# Side-chain edits in a minibinder against stromal cell-derived factor 2-like protein

The target is stromal cell-derived factor 2-like protein from Brassicaceae.

Target sequence: MALGFFCLAIFLYLSLDPDSGYTSASAAASGKEGVEITYGSAIKLMHEKTKFRLHSHDVPYGSGSGQQSVTGFPGVVDSNSYWIVKPVPGTTEKQGDAVKSGATIRLQHMKTRKWLHSHLHASPISGNLEVSCFGDDTNSDTGDHWKLIIEGSGKTWKQDQRVRLQHIDTSGYLHSHDKKYQRIAGGQQEVCGIREKKADNIWLAAEGVYLPLNESSK

Starting binder sequence: NAYAEALRREKQDLLNEFQEYHAELAAEWRQADDPEEREYWREQIIEAKVLFLIEAKEVRAKARQGGLEQVAREVQGTMEAVIREVAEVLAE

The predicted pose of the binder on its target:
């Protein structure tokens, strides 16, 4: 009984990595909606236009805040591209709850435990809003808060769905573009915040471990 | 093969680190009396298991990319034990 519904769901999600392959083509062929993103899921975020995944590493920016850098990474196999979906402190959302359209969330970098963060410092290449990783398991502030905006009519966040992440404090959308670092993160793309809605601030939840949905949370 | 042994070591190091961290979380959970605090530690335990599974999955992917299917199967076996543990915790 304990191996039934939940065990199979988790096993299938882990088995659907790139090697065994849940894909957009499979979902589209079946006409099914994608897998729900839930609080506690650890996921990659793929930039729609460039296919680079949101990435961070313990390498600080040489300018701006000096905080841990956030970039777009070209490779699919990368342990530094996982982000844990977390609620804002003091709210009632729990692991396995669906993430509703318009929710304010945090994204915790799996390997370094720092929060996806933004502020008014200038980004290194374009001079837009700097996006960094900051804090730790016990230190988080409103600079870590992002509004989930689902494109189209979806009520809850699903894998491969087009979304934007708008920073609460600055109003900047999480953004990336084909502007690459030359030295520190050679070949990786700048990630920044831009207040205008652009095609380059569309992200898809991609590979990850998706915790089973609590049906009552939809 | 040196690469196969490096991946086996990477997997074992990840498992050892996970087991140490998990033991710390379990101790916190056992000591907590407040229901909300106990739920917090339960969530941290589930998260730790999920994060181990992600790291192990990345080692498995490296093994498959290198054509090291026996190593990939060994990593998968380790993952399956932890998957069963997650399923048990979630069923509570």
């Amino acid at each position: 009984m304990a191996l039934g519904f939940f065990c199979l769901a988790i096993f299938l999600y882990l088995s659907l990595d790139p090697d065994s392959g849940y894909t957009s083509a499979s979902a589209a062929a079946s006409g099914k909606e994608g897998v729900e993103i839930t609080y506690g899921s650890a996921i990659k975020l793929m930039h729609e236009k460039t296919k680079f995944r949101l990435h961070s590493h313990d390498v600080p920016y040489g300018s701006g805040s000096g905080q841990q850098s956030v970039t777009g990474f070209p490779g699919v196999v990368d342990s530094n591209s996982y982000w844990i979906v977390k609620p804002v402190p003091g709210t009632t959302e729990k692991q396995g709850d669906a993430v509703k359209s318009g929710a304010t969330i945090r994204l915790q970098h799996m390997k370094t435990r720092k929060w996806l963060h933004s502020h008014l410092h200038a980004s290194p290449i374009s001079g837009n809003l700097e996006v960094s990783c900051f804090g730790d398991d016990t230190n988080s502030d409103t600079g870590d808060h992002w509004k989930l905006i689902i494109e189209g009519s979806g009520k809850t966040w699903k894998q491969d769905q087009r979304v934007r992440l708008q920073h609460i404090d600055t109003s900047g959308y999480l953004h990336s573009h084909d502007k690459k670092y030359q030295r520190i993160a050679g070949g990786q793309q700048e990630v920044c915040g831009i207040r205008e809605k652009k095609a380059d601030n569309i992200w898809l939840a991609a590979e990850g471990v998706y915790l089973p949905l609590n049906e009552s949370s939809k | 093969n040196a690469y196969a042994e490096a991946l086996r070591r990477e997997k074992q190091d990840l498992l050892n680190e996970f087991q140490e961290y998990h033991a710390e979380l379990a101790a916190e959970w056992r000591q907590a009396d407040d229901p909300e605090e106990r739920e917090y530690w339960r969530e941290q335990i589930i998260e730790a298991k999920v994060l181990f599974l992600i790291e192990a999955k990345e080692v498995r992917a490296k093994a498959r990319q290198g054509g090291l299917e026996q190593v990939a199967r060994e990593v998968q076996g380790t993952m399956e034990a932890v998957i069963r543990e997650v399923a048990e915790v979630l069923a509570e």

All structures and outcomes here come from computation, and none has been measured.

## 1. Glu47Trp

With the starting design as the reference, what does Glu47Trp in the binder's second helix do?

Prediction: The variant is predicted to bind far more weakly. Glu47 forms salt bridges with the target's Lys86 and Arg113 and rests against its Ile84. Tryptophan yields no reliable model of the complex, so its contacts are unknown, but a bulky, neutral ring probably suits this positive patch poorly.

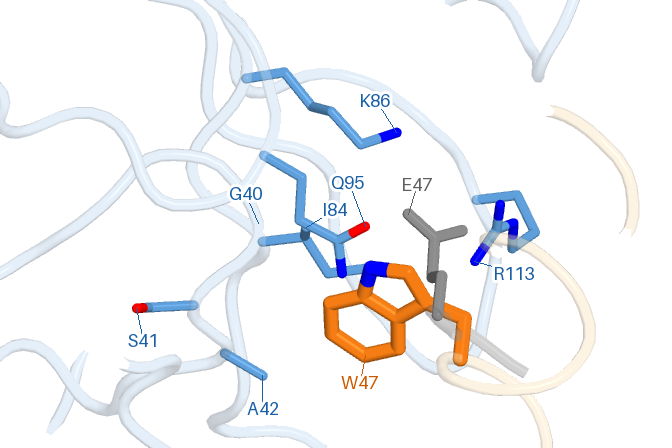
Glu47Trp near target Ile84, Lys86 and Arg113, with the old side chain gray, the new one orange and target residues blue. Here and below, any dashes link polar atoms that lie close in one sampled model; the description keeps to bonds found in a majority of the models.

## 2. Glu47Arg

How does the binder fare with the charge reversal Glu47Arg?

Prediction: Predicted binding is much weaker. Arginine hydrogen-bonds to target Gln108 and the backbone of Met110, but it loses the salt bridges and brings a positive charge close to target Arg113. Lost attraction and added repulsion likely outweigh the new bonds.

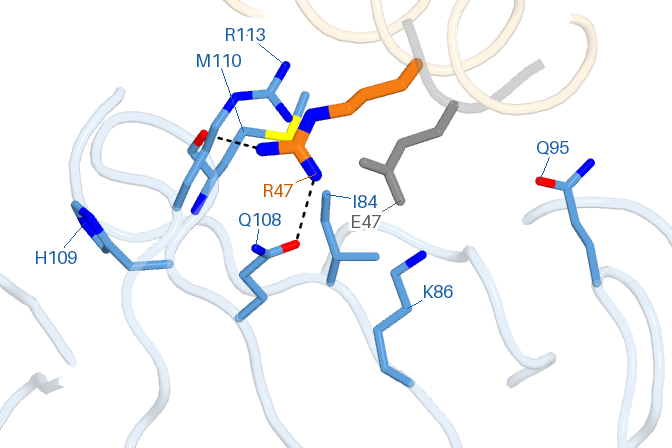
Glu47Arg among target Lys86, Gln108, Met110 and Arg113.

## 3. Ile46Val

What follows from shortening the neighboring binder residue with Ile46Val?

Prediction: Expected affinity is about the same, and the reference stays. Valine touches target Gln95 and Leu211 just as isoleucine does, so the extra carbon seems dispensable.

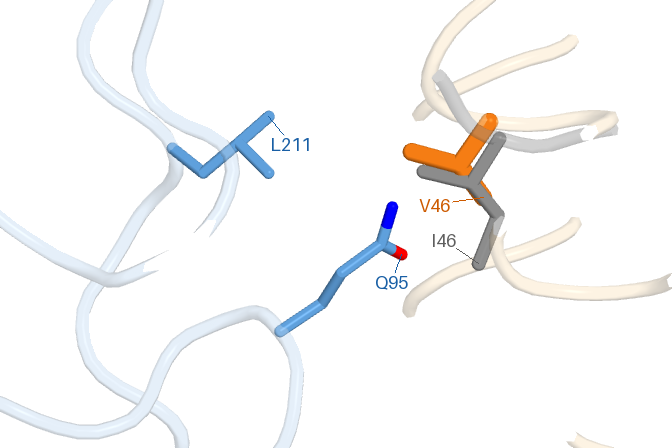
Ile46Val beside target Gln95 and Leu211.

## 4. Lys57Tyr

Farther along the binder's second helix, what is the effect of Lys57Tyr?

Prediction: This variant is predicted to bind more tightly and becomes the reference. Lysine only grazes target Asp17, Tyr82 and Gly208. Tyrosine lies against target Leu14 and Leu16 and hydrogen-bonds to the Leu16 backbone. Elsewhere, binder Val50 reaches target Leu211, and binder Ile83 reaches target Leu12. The gain plausibly comes from exchanging a poorly engaged charge for a neutral side chain that finds partners.

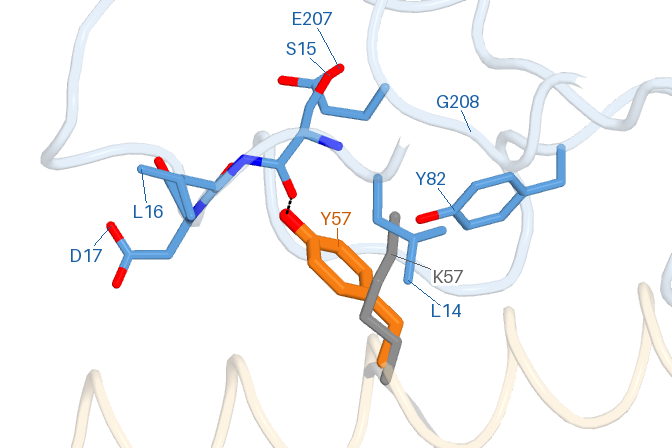
Lys57Tyr with target Leu14, Leu16, Asp17, Tyr82 and Gly208.

## 5. Glu55Ala

With Tyr57 carried forward, how does the binder respond to Glu55Ala?

Prediction: Predicted binding hardly changes, and the edit is not kept. Glutamate's salt bridge to target Lys111 disappears, and alanine makes no lasting contact. The binder shifts, separating its Glu58 from target Lys44, while its Glu47 and Leu53 meet target Ile84 and Val209, respectively. These gains may offset the losses.

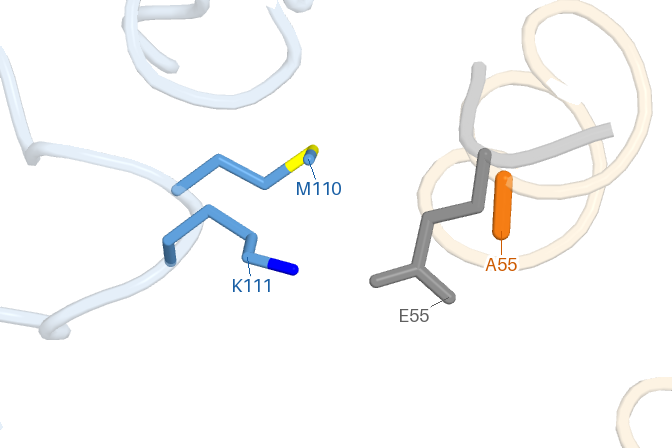
Glu55Ala next to target Met110 and Lys111.

## 6. Ile54Phe

What happens when Ile54Phe puts a ring in the middle of the binder's contact face?

Prediction: The edit is expected to reduce affinity. Isoleucine sits against target Ala42, Tyr82, Met110 and Val209. Phenylalanine keeps these partners and adds Leu16 and Gly208, but the binder moves: its Ile46 leaves target Gln95 and Leu211, and its Glu43 loses a backbone hydrogen bond to Gln95. The ring may be too large to let the helix seat properly.

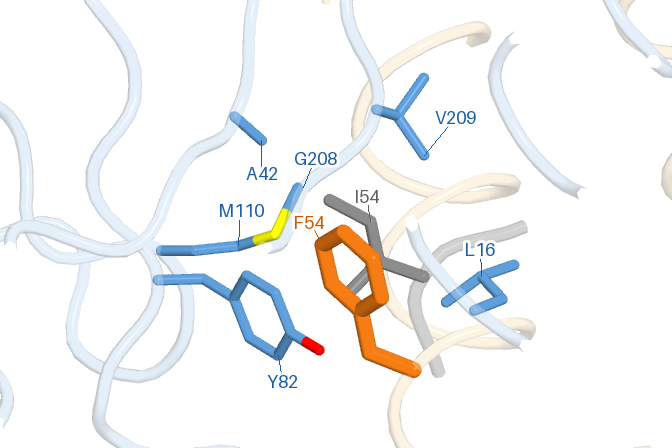
Ile54Phe amid target Leu16, Ala42, Tyr82, Met110 and Val209.

## 7. Glu47Thr

How does a small polar residue, introduced by Glu47Thr, compare with the reference?

Prediction: The predicted effect is negative. Threonine hydrogen-bonds to target Gln95 in place of the salt bridges with Lys86 and Arg113. Binder Glu58 also loses interactions with target Lys44, Asp78 and Tyr82. A short, neutral side chain apparently cannot stand in for the carboxylate.

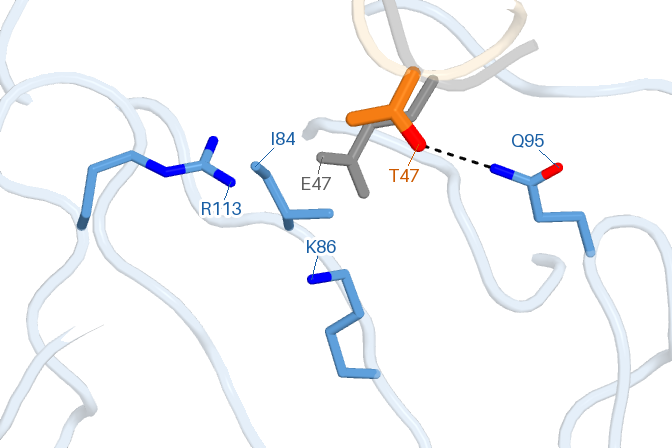
Glu47Thr facing target Lys86, Gln95 and Arg113.

## 8. Glu39Asp

Earlier in the binder's second helix, what does Glu39Asp change?

Prediction: The variant is predicted to bind about as tightly as the reference, which stays. Glutamate scarcely reaches target Lys94, whereas aspartate forms a salt bridge with it. An ion pair at the edge of an interface competes with water, which may explain why it adds so little.

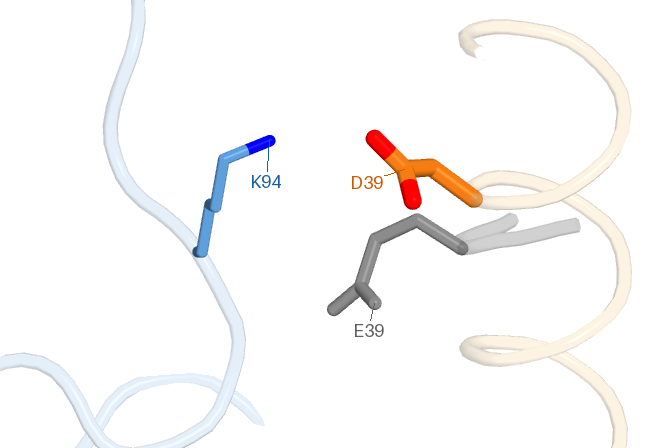
Glu39Asp alongside target Lys94.

## 9. Ile46Met

What comes of giving the binder a longer, unbranched side chain with Ile46Met?

Prediction: Weaker binding is predicted. Isoleucine nestles against target Gln95 and Leu211, while methionine only brushes them. The binder shifts, and its third helix loses the contacts from Ile83 to target Leu12 and from Leu90 to target Pro212. Since valine is tolerated, a compact, branched shape seems to matter here.

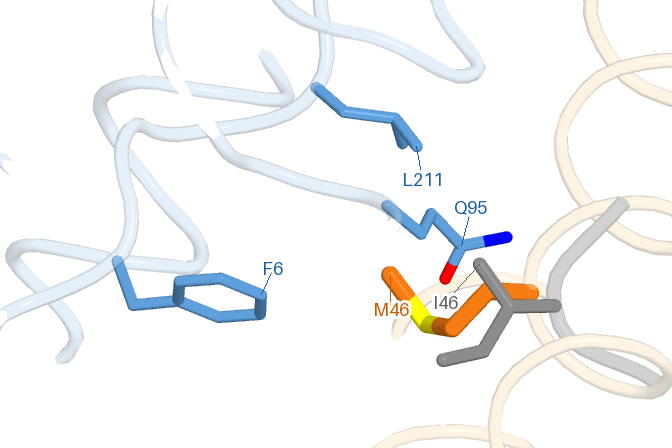
Ile46Met near target Phe6, Gln95 and Leu211.

## 10. Leu51Tyr

How does Leu51Tyr in the second helix affect the binder?

Prediction: The predicted effect is neutral, and leucine stays. Leucine contacts target Ile84 and Met110, while tyrosine keeps only Met110. Binder Glu47 now leans on target Ile84, perhaps making up the difference.

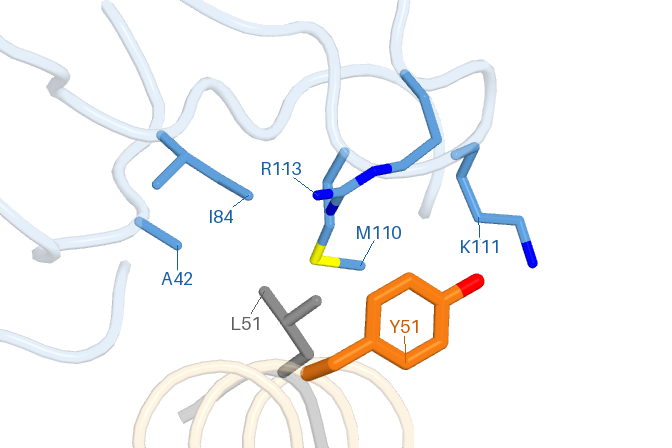
Leu51Tyr with target Ile84, Met110 and their neighbors.

## 11. Glu47Gln

Glu47Gln keeps this binder residue's approximate shape and removes its charge, so what results?

Prediction: The variant is predicted to bind more weakly. Glutamine hydrogen-bonds to target Lys86 but cannot form salt bridges with it or with Arg113. Binder Glu43 also loses its backbone hydrogen bond to target Gln95. Because size barely changes, this is the clearest sign that the negative charge itself matters.

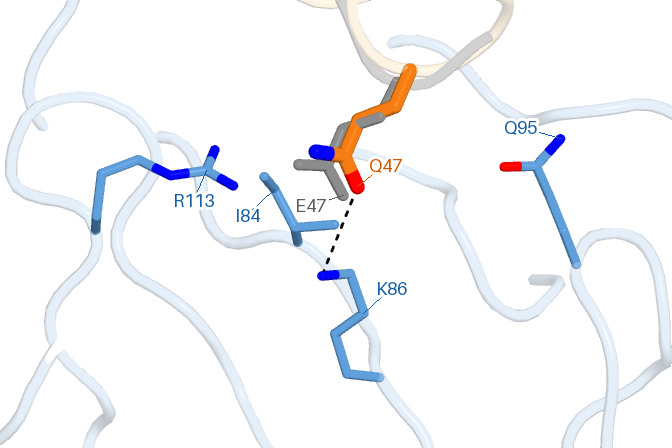
Glu47Gln beside target Lys86, Gln95 and Arg113.

## 12. Glu39Tyr

What does the binder edit Glu39Tyr do at the rim of the interface?

Prediction: Expected affinity is essentially unchanged, so the reference stands. Tyrosine lies along target Lys94, which glutamate only skims, and binder Arg64 gains a salt bridge to target Asp19. The contacts do not explain why these additions bring no benefit.

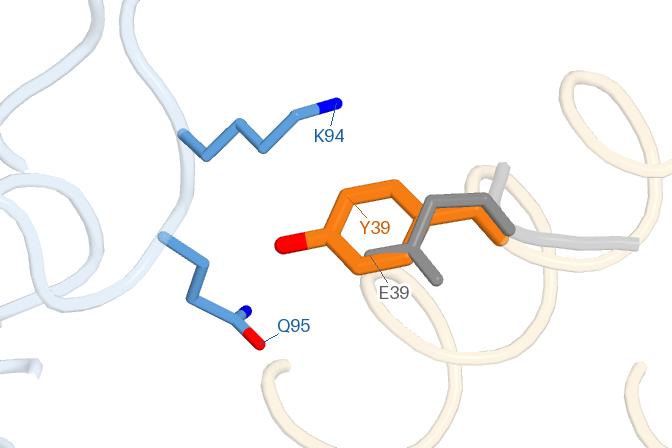
Glu39Tyr next to target Lys94 and Gln95.

## 13. Ile54Ala

How does the binder fare when Ile54Ala cuts a central side chain down to a methyl group?

Prediction: The edit is expected to enhance affinity, and it joins Tyr57 in the new reference. Alanine keeps contact with target Tyr82 and Met110 but gives up Ala42 and Val209. Binder Leu53 now meets target Val209, and binder Glu55 meets target Met110. Together with the phenylalanine result, this suggests a cramped spot where a small residue lets its neighbors settle onto the target.

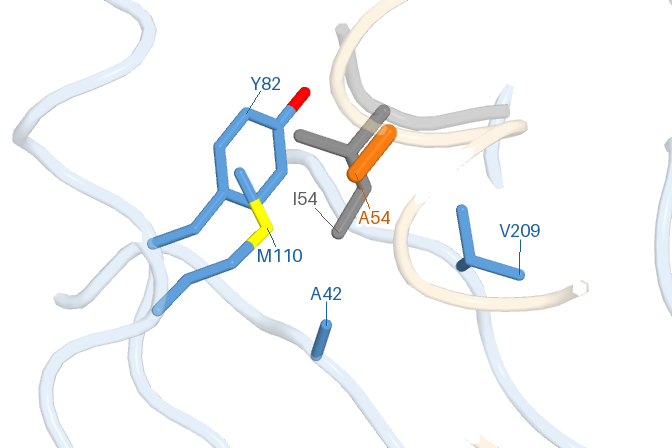
Ile54Ala among target Ala42, Tyr82, Met110 and Val209.

## 14. Glu55Ala

What does Glu55Ala do now that the binder carries Ala54?

Prediction: Predicted binding again stays level, and glutamate is retained. The salt bridge to target Lys111 goes, and close contact with target Met110 fades to a light touch. The same outcome in both backgrounds suggests that this ion pair contributes little.

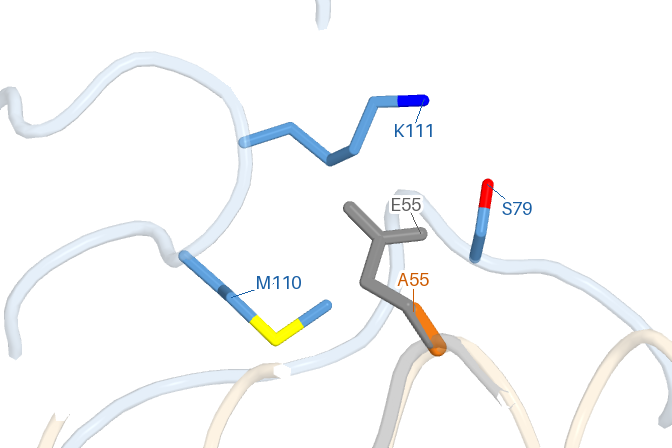
Glu55Ala near target Ser79, Met110 and Lys111.

## 15. Ala61Leu

Toward the end of the binder's second helix, what is the effect of Ala61Leu?

Prediction: No real change in affinity is expected, and alanine stays. Both residues touch Val77 in a target loop, and in the variant binder Lys62 touches it too. The site appears open enough to accept a larger side chain without rewarding it.

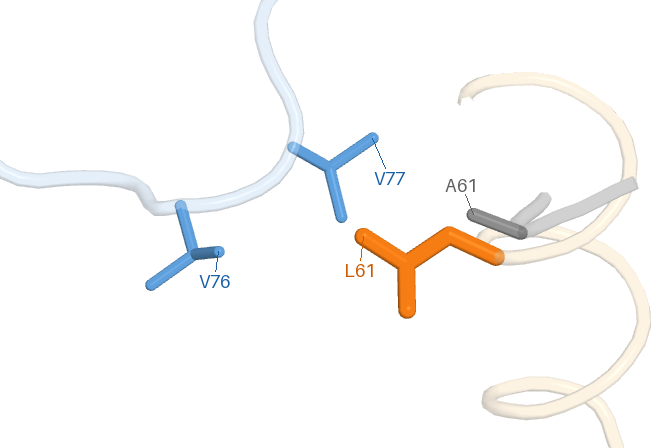
Ala61Leu facing target Val76 and Val77.

## 16. Leu51Ile

What happens when Leu51Ile moves the branch point of this binder side chain?

Prediction: The variant is predicted to bind much like the reference and is not kept. Isoleucine preserves the contacts with target Ile84 and Met110. Binder Glu47 gains contact with the former as binder Glu55 loses the latter. As with tyrosine, exact shape seems unimportant here.

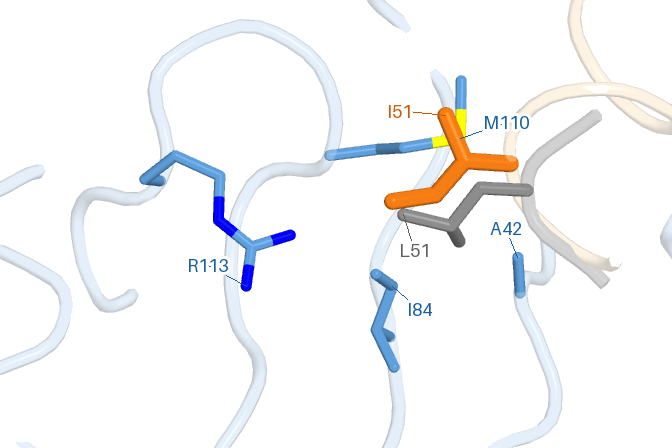
Leu51Ile beside target Ile84 and Met110.

## 17. Tyr57Gln

How does the binder respond when Tyr57Gln exchanges a ring for an amide?

Prediction: Predicted binding is about equal, and tyrosine remains. In this reference, tyrosine rests on target Leu14. Glutamine instead hydrogen-bonds to target Tyr82 and the backbone of Gly208. The binder shifts, bringing its Val50 to target Ala42 and taking its Leu90 off target Pro212. A ring thus seems optional, provided that a neutral side chain finds other partners.

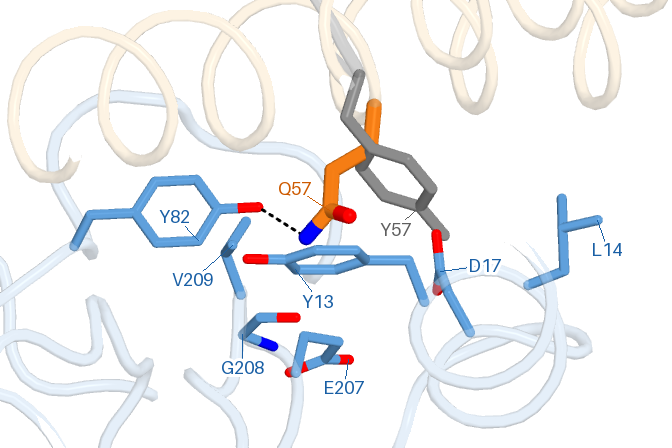
Tyr57Gln with target Leu14, Tyr82 and Gly208.

## The best design and what the target wants

The best design overall carries Lys57Tyr and Ile54Ala. It is predicted to bind far more tightly than the start, and its interface is modelled with confidence.

Final binder sequence: NAYAEALRREKQDLLNEFQEYHAELAAEWRQADDPEEREYWREQIIEAKVLFLAEAYEVRAKARQGGLEQVAREVQGTMEAVIREVAEVLAE

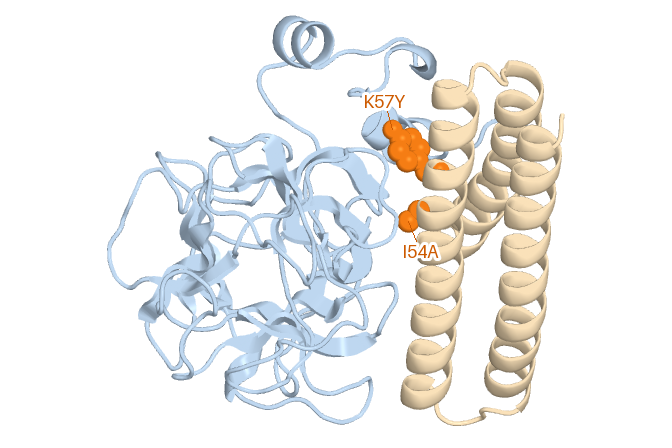
The final complex, with the target pale blue, the binder pale orange and the side chains from Ile54Ala and Lys57Tyr as orange spheres.

The binder's second helix carries most of the modelled interface, with support from Ile83, Ala87 and Leu90 in the third. Above all, the predictions favor a negatively charged glutamate at binder position 47, facing target Lys86 and Arg113. They also favor a small alanine at 54, against target Tyr82 and Met110, and a branched isoleucine or valine at 46, against target Gln95 and Leu211. At 57 they favor a neutral residue that engages the target, with tyrosine and glutamine faring alike.

Binder Val50 covers target Val209 and Leu211, and binder Glu58 makes polar interactions with target Lys44, Asp78 and Tyr82, but neither is varied, so their requirements are untested. Binder positions 39, 51, 55 and 61 tolerate the edits tried.

The predictions argue against a neutral or positive residue at binder position 47, especially tryptophan or arginine, and against bulk at 54, methionine at 46 and lysine at 57. They appear to reward matched charge and a well-seated helix more than added contacts alone.